# Nanobody design against the NlpC/P60 domain of a Haemophilus influenzae NlpC homolog

A site that mixes nonpolar and charged groups sets a binder two tasks: to shield the nonpolar surface from water, and to leave each nearby charge either solvated or paired. The site considered here, on the NlpC/P60 domain of the probable endopeptidase NlpC homolog from Haemophilus influenzae, was of this kind. Its helices and loops placed phenylalanine, valine, leucine and isoleucine among acidic and basic side chains. All the structures and binding outcomes described here came from computation, and none was measured.

Target sequence: LMGDKALASVYNEWVGTRYRMGGTTKRGIDCSAFMQTTFSEVFGIELPRSTAEQRHLGRKINKSELKKGDLVFFRKNNHVGVYIGNNQFMHASTGQGVTISSLDEKYWARTYTQSRRIM

Starting nanobody (VHH, 121 residues): EVQLVESGGRLVRTGGSLRLSCAASGRSISDFPMGWFRQAPGKEREVVAAISWGGDLTWHADFVKGRFTISRDNAKNTVYLQMNSLKPEDTAVYYCAASNVLRRRRKYDYWGQGTQVTVSS

Predicted complex (target, then binder):
Amino acid sequence: LMGDKALASVYNEWVGTRYRMGGTTKRGIDCSAFMQTTFSEVFGIELPRSTAEQRHLGRKINKSELKKGDLVFFRKNNHVGVYIGNNQFMHASTGQGVTISSLDEKYWARTYTQSRRIM
Amino acid sequence: EVQLVESGGRLVRTGGSLRLSCAASGRSISDFPMGWFRQAPGKEREVVAAISWGGDLTWHADFVKGRFTISRDNAKNTVYLQMNSLKPEDTAVYYCAASNVLRRRRKYDYWGQGTQVTVSS
């Protein structure tokens, strides 16, 4: 599904963790903190804490040119996830916790804002 | 335990290219996120590039993007940094490092001794 052992390991460890604004742990985590956790575990690097900071990282990428590891933003840059291939992204969803969602799903397609490549 | 030994650092002219190598022993590099760091005299050490454990996802700092490429060869247990379009400000000691993925607050725990890169005008 994911194709990268490190990304898959993050997902398997965190899937189902509930969303909590400001949260940074297994007891609850928000979208930008989950990106911090993901990049720390995958690469050992630190991303900025907030979505507001993360939305400016790297360079802008057209949706059609997404590659694994690109950041994807939704809801006017207020929500962030990481692209994992096959039109899917991994994120801490407000409704479902840490999960995989599709860019083809109506809600995510409609609220898509931009993508950023920091890799 | 993993031991890391960097090589390939030398004097090159501005605009030149250089490939650094990081030979690992004791453990497979596929067990670790790996990174290249650099430290110039009087400056803090900074991350240059990183590569995911178990995969080929890479990250590069903005100041080297488009010029440097991290890669790995699992068969040789070696990580590389290809450095192109070198500038005098790239002059630094370059370090290879590996991170322990089992901790939430990940730091690079294993470090090589470094290899000097000097870029002359």

Numbering runs sequentially along each chain and follows no antibody scheme. Target residues are labelled as such, and all others belong to the binder. Each trial edited the best design so far, called the incumbent, and was compared with it.

1. Leu57→Trp was predicted to be deleterious. In CDR2, Leu57 had rested against target Leu7, Phe43 and Met119, along with target Asp4 and Lys68. The edited complex could not be modelled with confidence, so crowding by the much larger indole ring was only a plausible explanation. The starting design remained the incumbent.

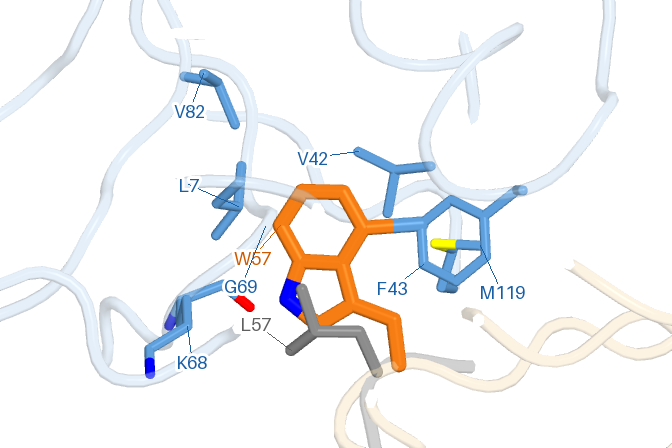
Leu57→Trp, with the old side chain in gray, the new one in orange, and target residues including Leu7, Phe43, Lys68 and Met119 in blue. These views use one predicted model apiece and draw its polar contacts as dashes; the text goes by what most predictions agree on, which may be fewer bonds.

2. For Ala50→Val, the predicted effect was negative. The methyl group of Ala50, in CDR2, had touched target Phe43, and no reliable placement emerged for valine. Although valine is also nonpolar, its branched side chain may have needed more room than the aromatic ring allowed.

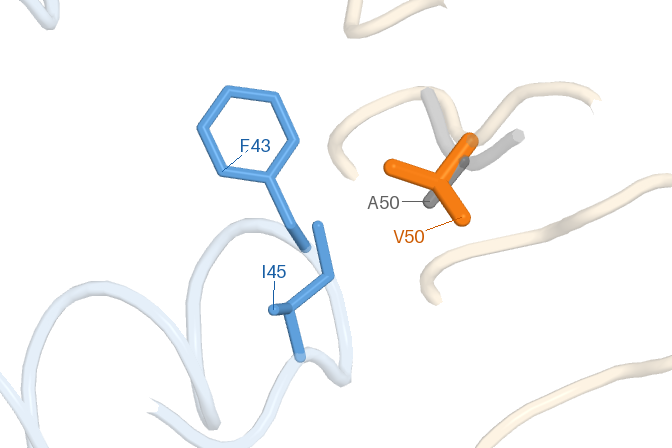
Ala50→Val beside target Phe43 and Ile45.

3. Trp53→Leu was predicted to be neutral. This CDR2 tryptophan had lain across target Lys5, Ala6, Ser9 and Val42 and formed a hydrogen bond to the backbone of target Glu41. A leucine side chain is smaller and cannot make such a bond. Its position was uncertain, and the contacts did not explain why it was tolerated. The incumbent kept Trp53.

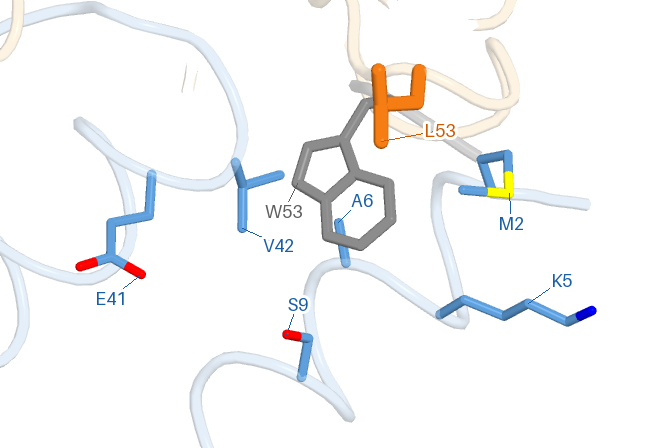
Trp53→Leu with target Lys5, Ala6, Ser9, Glu41 and Val42.

4. Trp53→Tyr + Leu57→Ile was inferior by the score. The pair put a smaller ring where tryptophan had met target Lys5 and Ala6, and moved the branch point of the side chain that had met target Leu7 and Phe43. Either change of shape might have loosened the fit, but there was no dependable structure, and the edits were not tested separately.

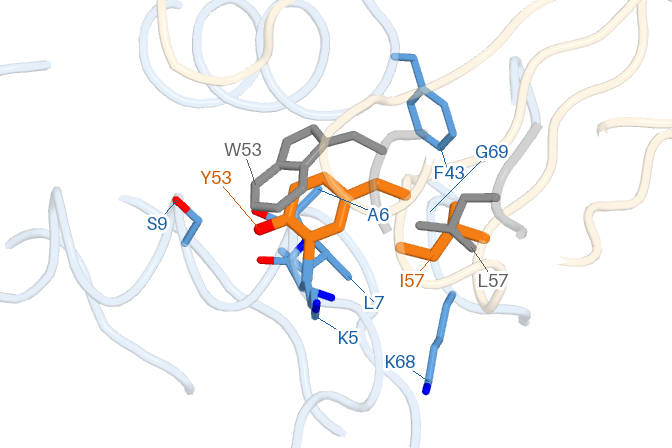
Trp53→Tyr + Leu57→Ile near target Lys5, Ala6, Leu7 and Phe43.

5. Pro33→Val + Val101→Ala was predicted to be beneficial. In CDR1, Pro33 had contacted target Val42 and Phe43, of which valine kept only the latter. In CDR3, Val101 had grazed target Glu41, and alanine made no consistent contact. Elsewhere, Trp53 lost its hydrogen bond to the backbone of target Glu41, while Arg106 gained one and settled against target Gly44. This suggested a readjustment of the loops, attributable to neither edit alone. Both were carried forward.

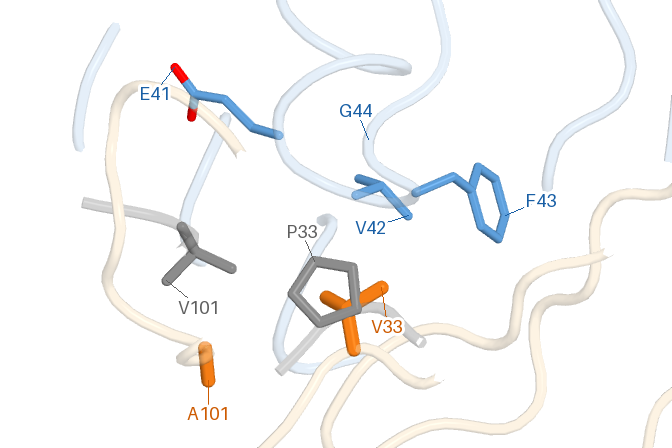
Pro33→Val + Val101→Ala alongside target Glu41, Val42, Phe43 and Gly44.

6. Leu57→Met + Arg106→His was predicted to be very harmful. Leu57 had occupied a largely nonpolar patch, and Arg106 in CDR3 had bonded to the backbone of target Glu41 and touched target Gly44. Neither replacement could be located reliably. Methionine's flexibility or histidine's shorter reach could each have contributed.

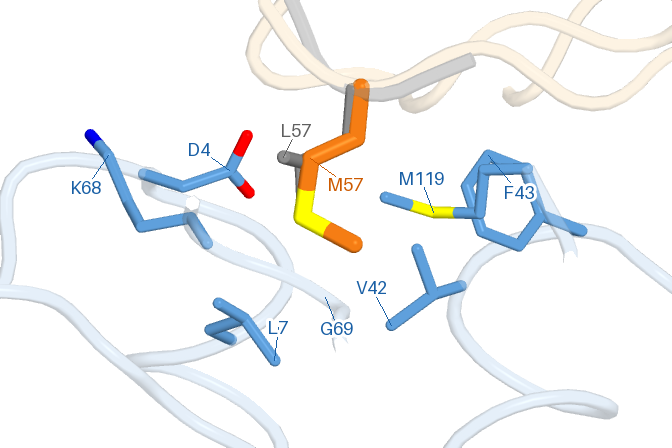
Leu57→Met among target Asp4, Leu7, Phe43, Lys68 and Met119.

7. The predicted effect of Ser52→Arg + Trp53→Tyr was strongly negative. In the incumbent's CDR2, Ser52 had made a hydrogen bond to target Asp4, and Trp53 had covered target Lys5 and Ala6. Arginine can pair with aspartate, but it may have been too long for this spot, and tyrosine offers less surface than tryptophan. The new arrangement was too uncertain to distinguish these possibilities.

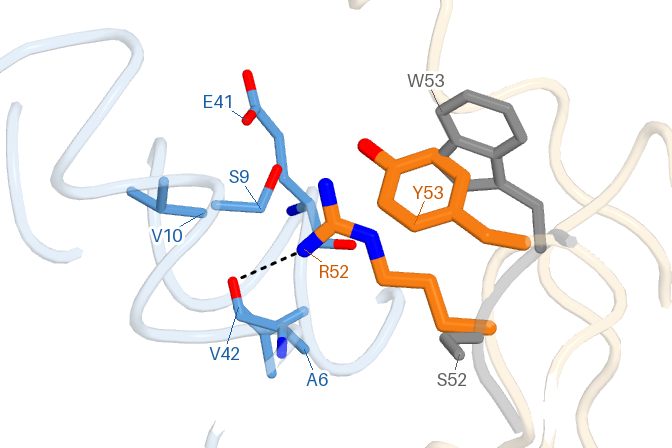
Ser52→Arg + Trp53→Tyr near target Ala6, Ser9, Val10, Glu41 and Val42, with the old binder overlaid on the new pose.

8. Gly54→Trp + Trp59→Phe was far inferior by the score. Within CDR2, Gly54 had only brushed target Lys5, whereas Trp59 had pressed against target Phe43 and Ile45. No trustworthy complex emerged. Added bulk at position 54, reduced nonpolar coverage at position 59, or both could have been responsible.

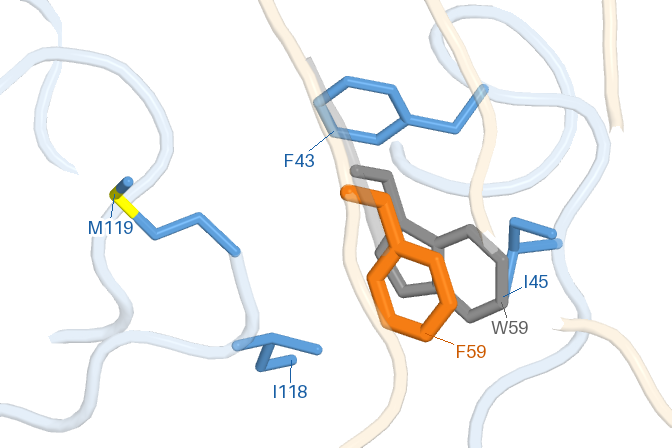
Trp59→Phe with target Phe43, Ile45, Ile118 and Met119.

9. Ser99→Lys was predicted to be highly beneficial. Ser99, in CDR3, had made no lasting contact, but lysine reached target Gly44. Val33 also gained contact with target Val42, while Arg106 gave up its bond to the backbone of target Glu41 and its contact with target Gly44. Lysine's length probably helped it span the gap, and its positive charge may have suited the vicinity of target Glu41. This design became the incumbent.

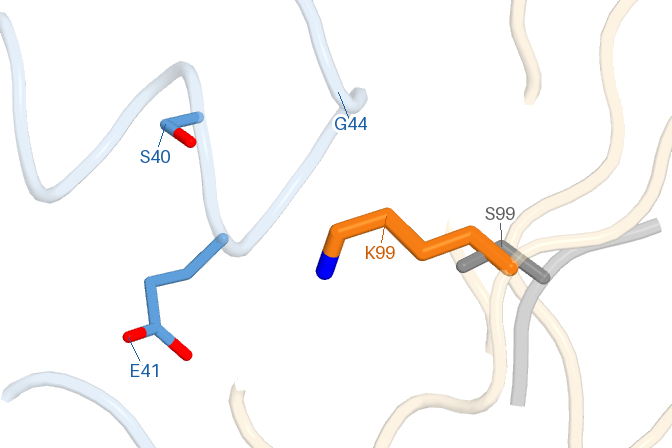
Ser99→Lys next to target Ser40, Glu41 and Gly44.

10. Gly54→Ser + Arg104→Gly had a positive predicted effect. Serine replaced a glancing contact at target Lys5 with a hydrogen bond to target Asp4, whose carboxylate is a natural partner for a hydroxyl. In CDR3, Arg104 had formed a salt bridge with target Glu13, whereas glycine scarcely reached target Glu13 and Glu41. The new bond may have outweighed the lost bridge, but the contributions could not be separated. Both edits were kept.

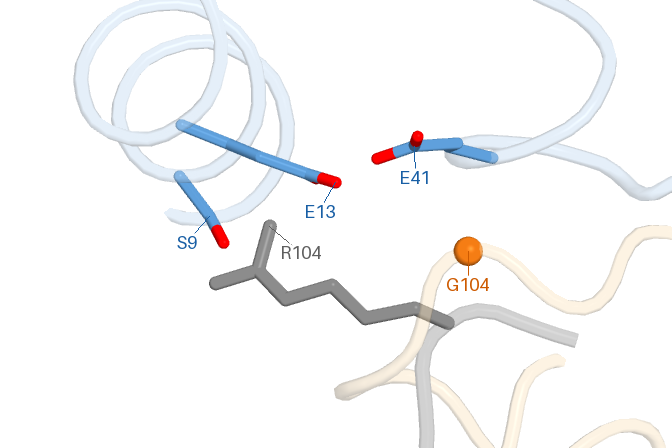
Arg104→Gly with target Ser9, Glu13 and Glu41.

11. Trp53→Leu, repeated on this incumbent, was predicted to be strongly deleterious. Packing against target Lys5 and Ala6 gave way to a hydrogen bond from the leucine's backbone to target Asp4. Ser52 and the Ser54 backbone also gained bonds to that aspartate, and Trp59 reached target Ile118, but Val33 lost target Val42 and Leu57 lost target Asp4. The extra hydrogen bonds apparently did not repay the lost packing. Since the same edit was neutral in trial 3, the value of tryptophan seemed to depend on the surrounding sequence.

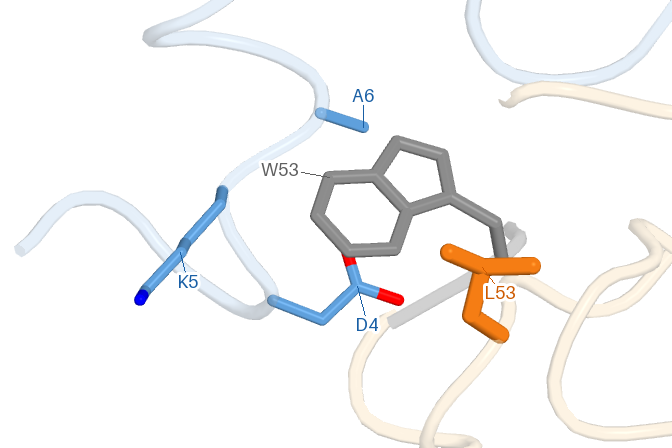
Trp53→Leu beside target Asp4, Lys5 and Ala6.

12. Trp53→Leu + Gly104→Arg was predicted to be severely harmful. It removed the ring that lay on target Lys5 and Ala6 and restored arginine where glycine had skimmed target Glu13 and Glu41. The geometry was too doubtful to show whether a salt bridge returned, but arginine did not rescue the leucine variant.

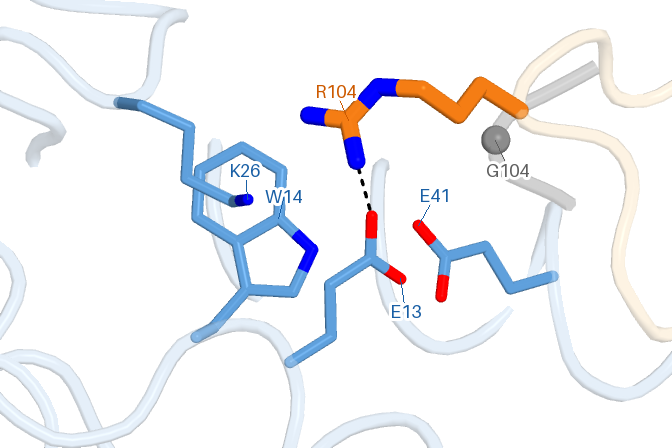
Gly104→Arg near target Glu13, Trp14, Lys26 and Glu41.

13. For Val33→Trp + Tyr108→Ser, the predicted effect was large and negative. Val33 had sat against target Val42 and Phe43, while Tyr108 in CDR3 had bonded to the backbone of target Phe43 and rested on target Gly44. With no credible model of the variant, overfilling position 33 and losing reach at position 108 both remained possible causes.

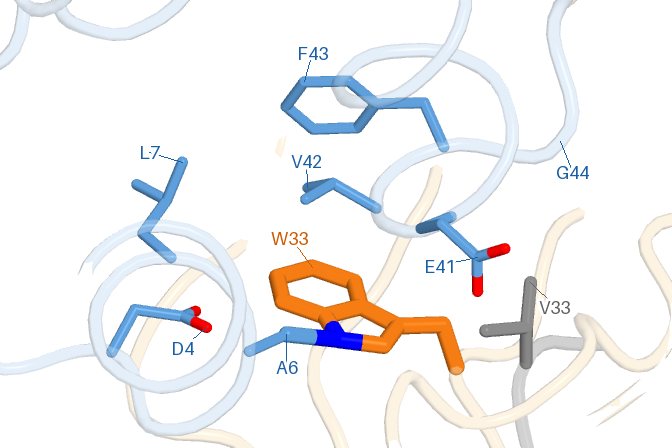
Val33→Trp with target Ala6, Leu7, Val42 and Phe43.

14. Ser52→Lys was greatly inferior by the score. In this incumbent, Ser52 had only light contact with target Ala6, Val42 and Phe43, and lysine could not be placed with confidence. Together with trial 7, this suggested that a long, charged side chain fitted poorly beside those nonpolar groups.

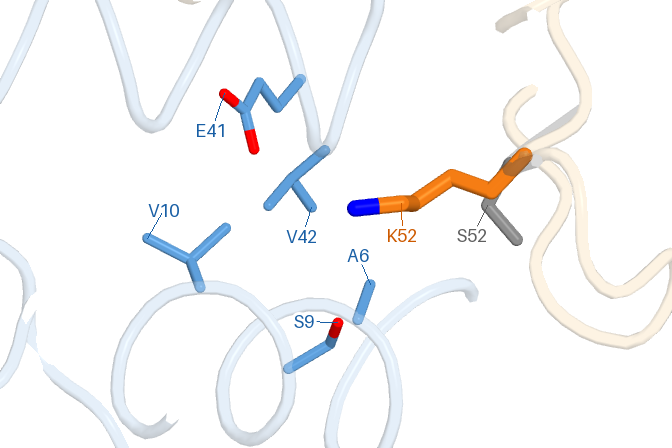
Ser52→Lys near target Ala6, Ser9, Val10, Glu41 and Val42, with the old binder superimposed on the new pose.

15. Ser54→Asp + Arg103→Ser was predicted to be harmful. Position 54 lost its hydrogen bond to target Asp4, instead touching target Lys5 and bonding to the backbone of target Ala6. Trp53 gained contact with target Gly3 and Asp4, and Asp56 moved away from target Asp4 into a salt bridge with target Lys68. These gains left the result hard to explain. Another acid near target Asp4 may have been unfavorable, although position 103 in CDR3, without stable contact before or after, could have acted indirectly.

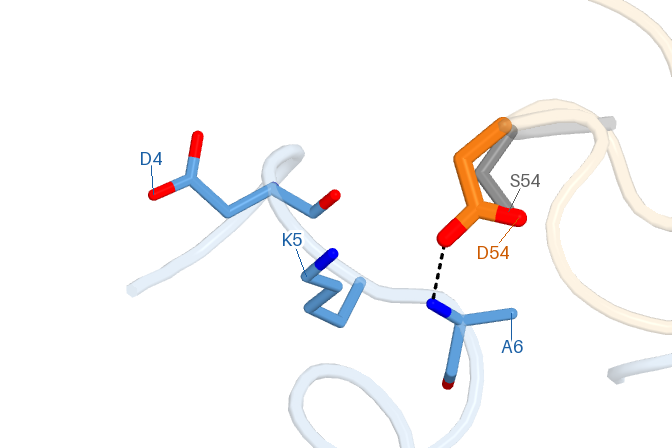
Ser54→Asp beside target Asp4, Lys5 and Ala6.

16. Ser54→Val + Asp56→Phe was predicted to be harmless, with no clear gain. Valine traded the hydrogen bond to target Asp4 for packing against target Lys5 and Ala6. Phenylalanine removed a CDR2 negative charge from beside target Asp4 and contacted target Met2. Trp53 shifted from target Lys5 to target Ser9, and Gly55 formed a backbone hydrogen bond with target Gly3. Gains and losses may have cancelled, and the incumbent stood.

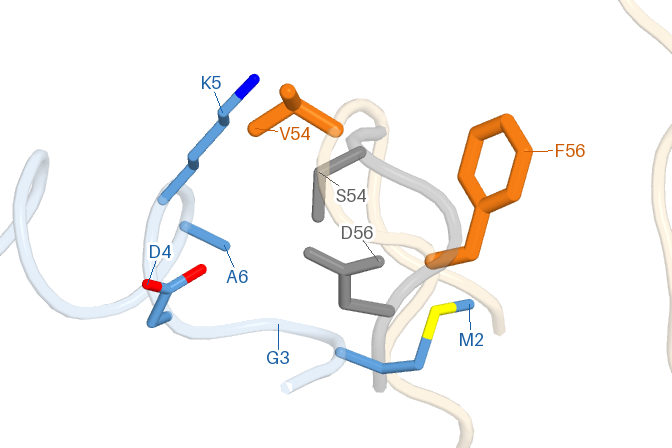
Ser54→Val + Asp56→Phe along target Met2, Gly3, Asp4, Lys5 and Ala6.

17. Leu57→Tyr was predicted to be highly deleterious. Leucine had nestled among target Asp4, Leu7, Phe43 and Met119, while tyrosine's position remained unresolved. Tryptophan had also fared poorly here, as had isoleucine and methionine in paired edits, which suggested a preference for leucine's particular size and shape.

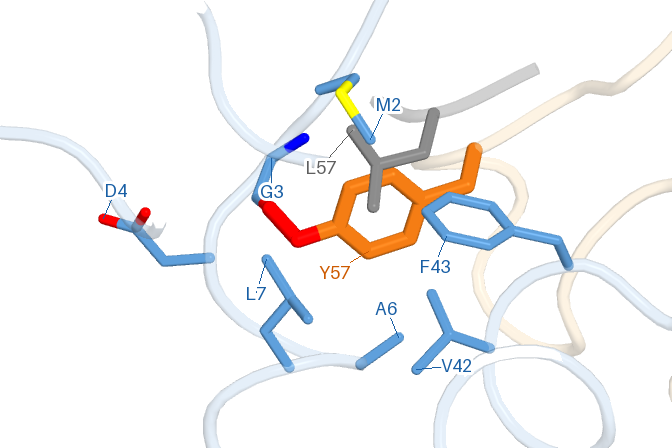
Leu57→Tyr among target Asp4, Ala6, Leu7, Val42 and Phe43.

The best design overall came from trial 10 and carried Pro33→Val + Gly54→Ser + Ser99→Lys + Val101→Ala + Arg104→Gly. It was far superior to the start by the score, and its interface was predicted with moderate confidence.

Final sequence: EVQLVESGGRLVRTGGSLRLSCAASGRSISDFVMGWFRQAPGKEREVVAAISWSGDLTWHADFVKGRFTISRDNAKNTVYLQMNSLKPEDTAVYYCAAKNALRGRRKYDYWGQGTQVTVSS

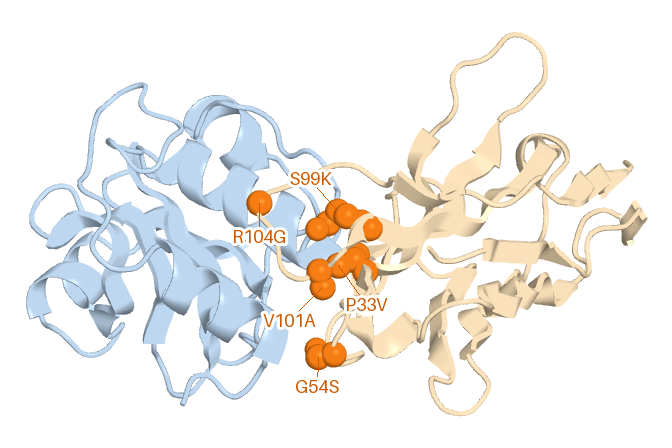
The final complex, with the target in pale blue, the binder in pale orange, and side chains that differ from the start as orange spheres.

The predictions favored a closely fitted nonpolar cluster around target Phe43: compact Val33 and Ala50, aliphatic Leu57 and aromatic Trp59. In the improved design they also favored the broad ring of Trp53 over target Lys5 and Ala6. The clearest gain from a single edit was the long, positive Lys99, which in the final model bonded to the backbone of target Glu41. Other hydrogen bonds joined Ser54 to target Asp4, Tyr108 to the backbone of target Phe43, and both Trp59 and framework Lys65 to the backbone of target Ile118.

The salt bridge from position 104 appeared dispensable, and positions 54 and 56 tolerated a nonpolar pair. The predictions disfavored added bulk at position 50, aromatic rings at 57, long basic side chains at 52 and, in the improved design, leucine at 53. On the weaker evidence of paired edits, they also argued against tryptophan at 33, tryptophan or aspartate at 54, and smaller side chains at 59 or 108.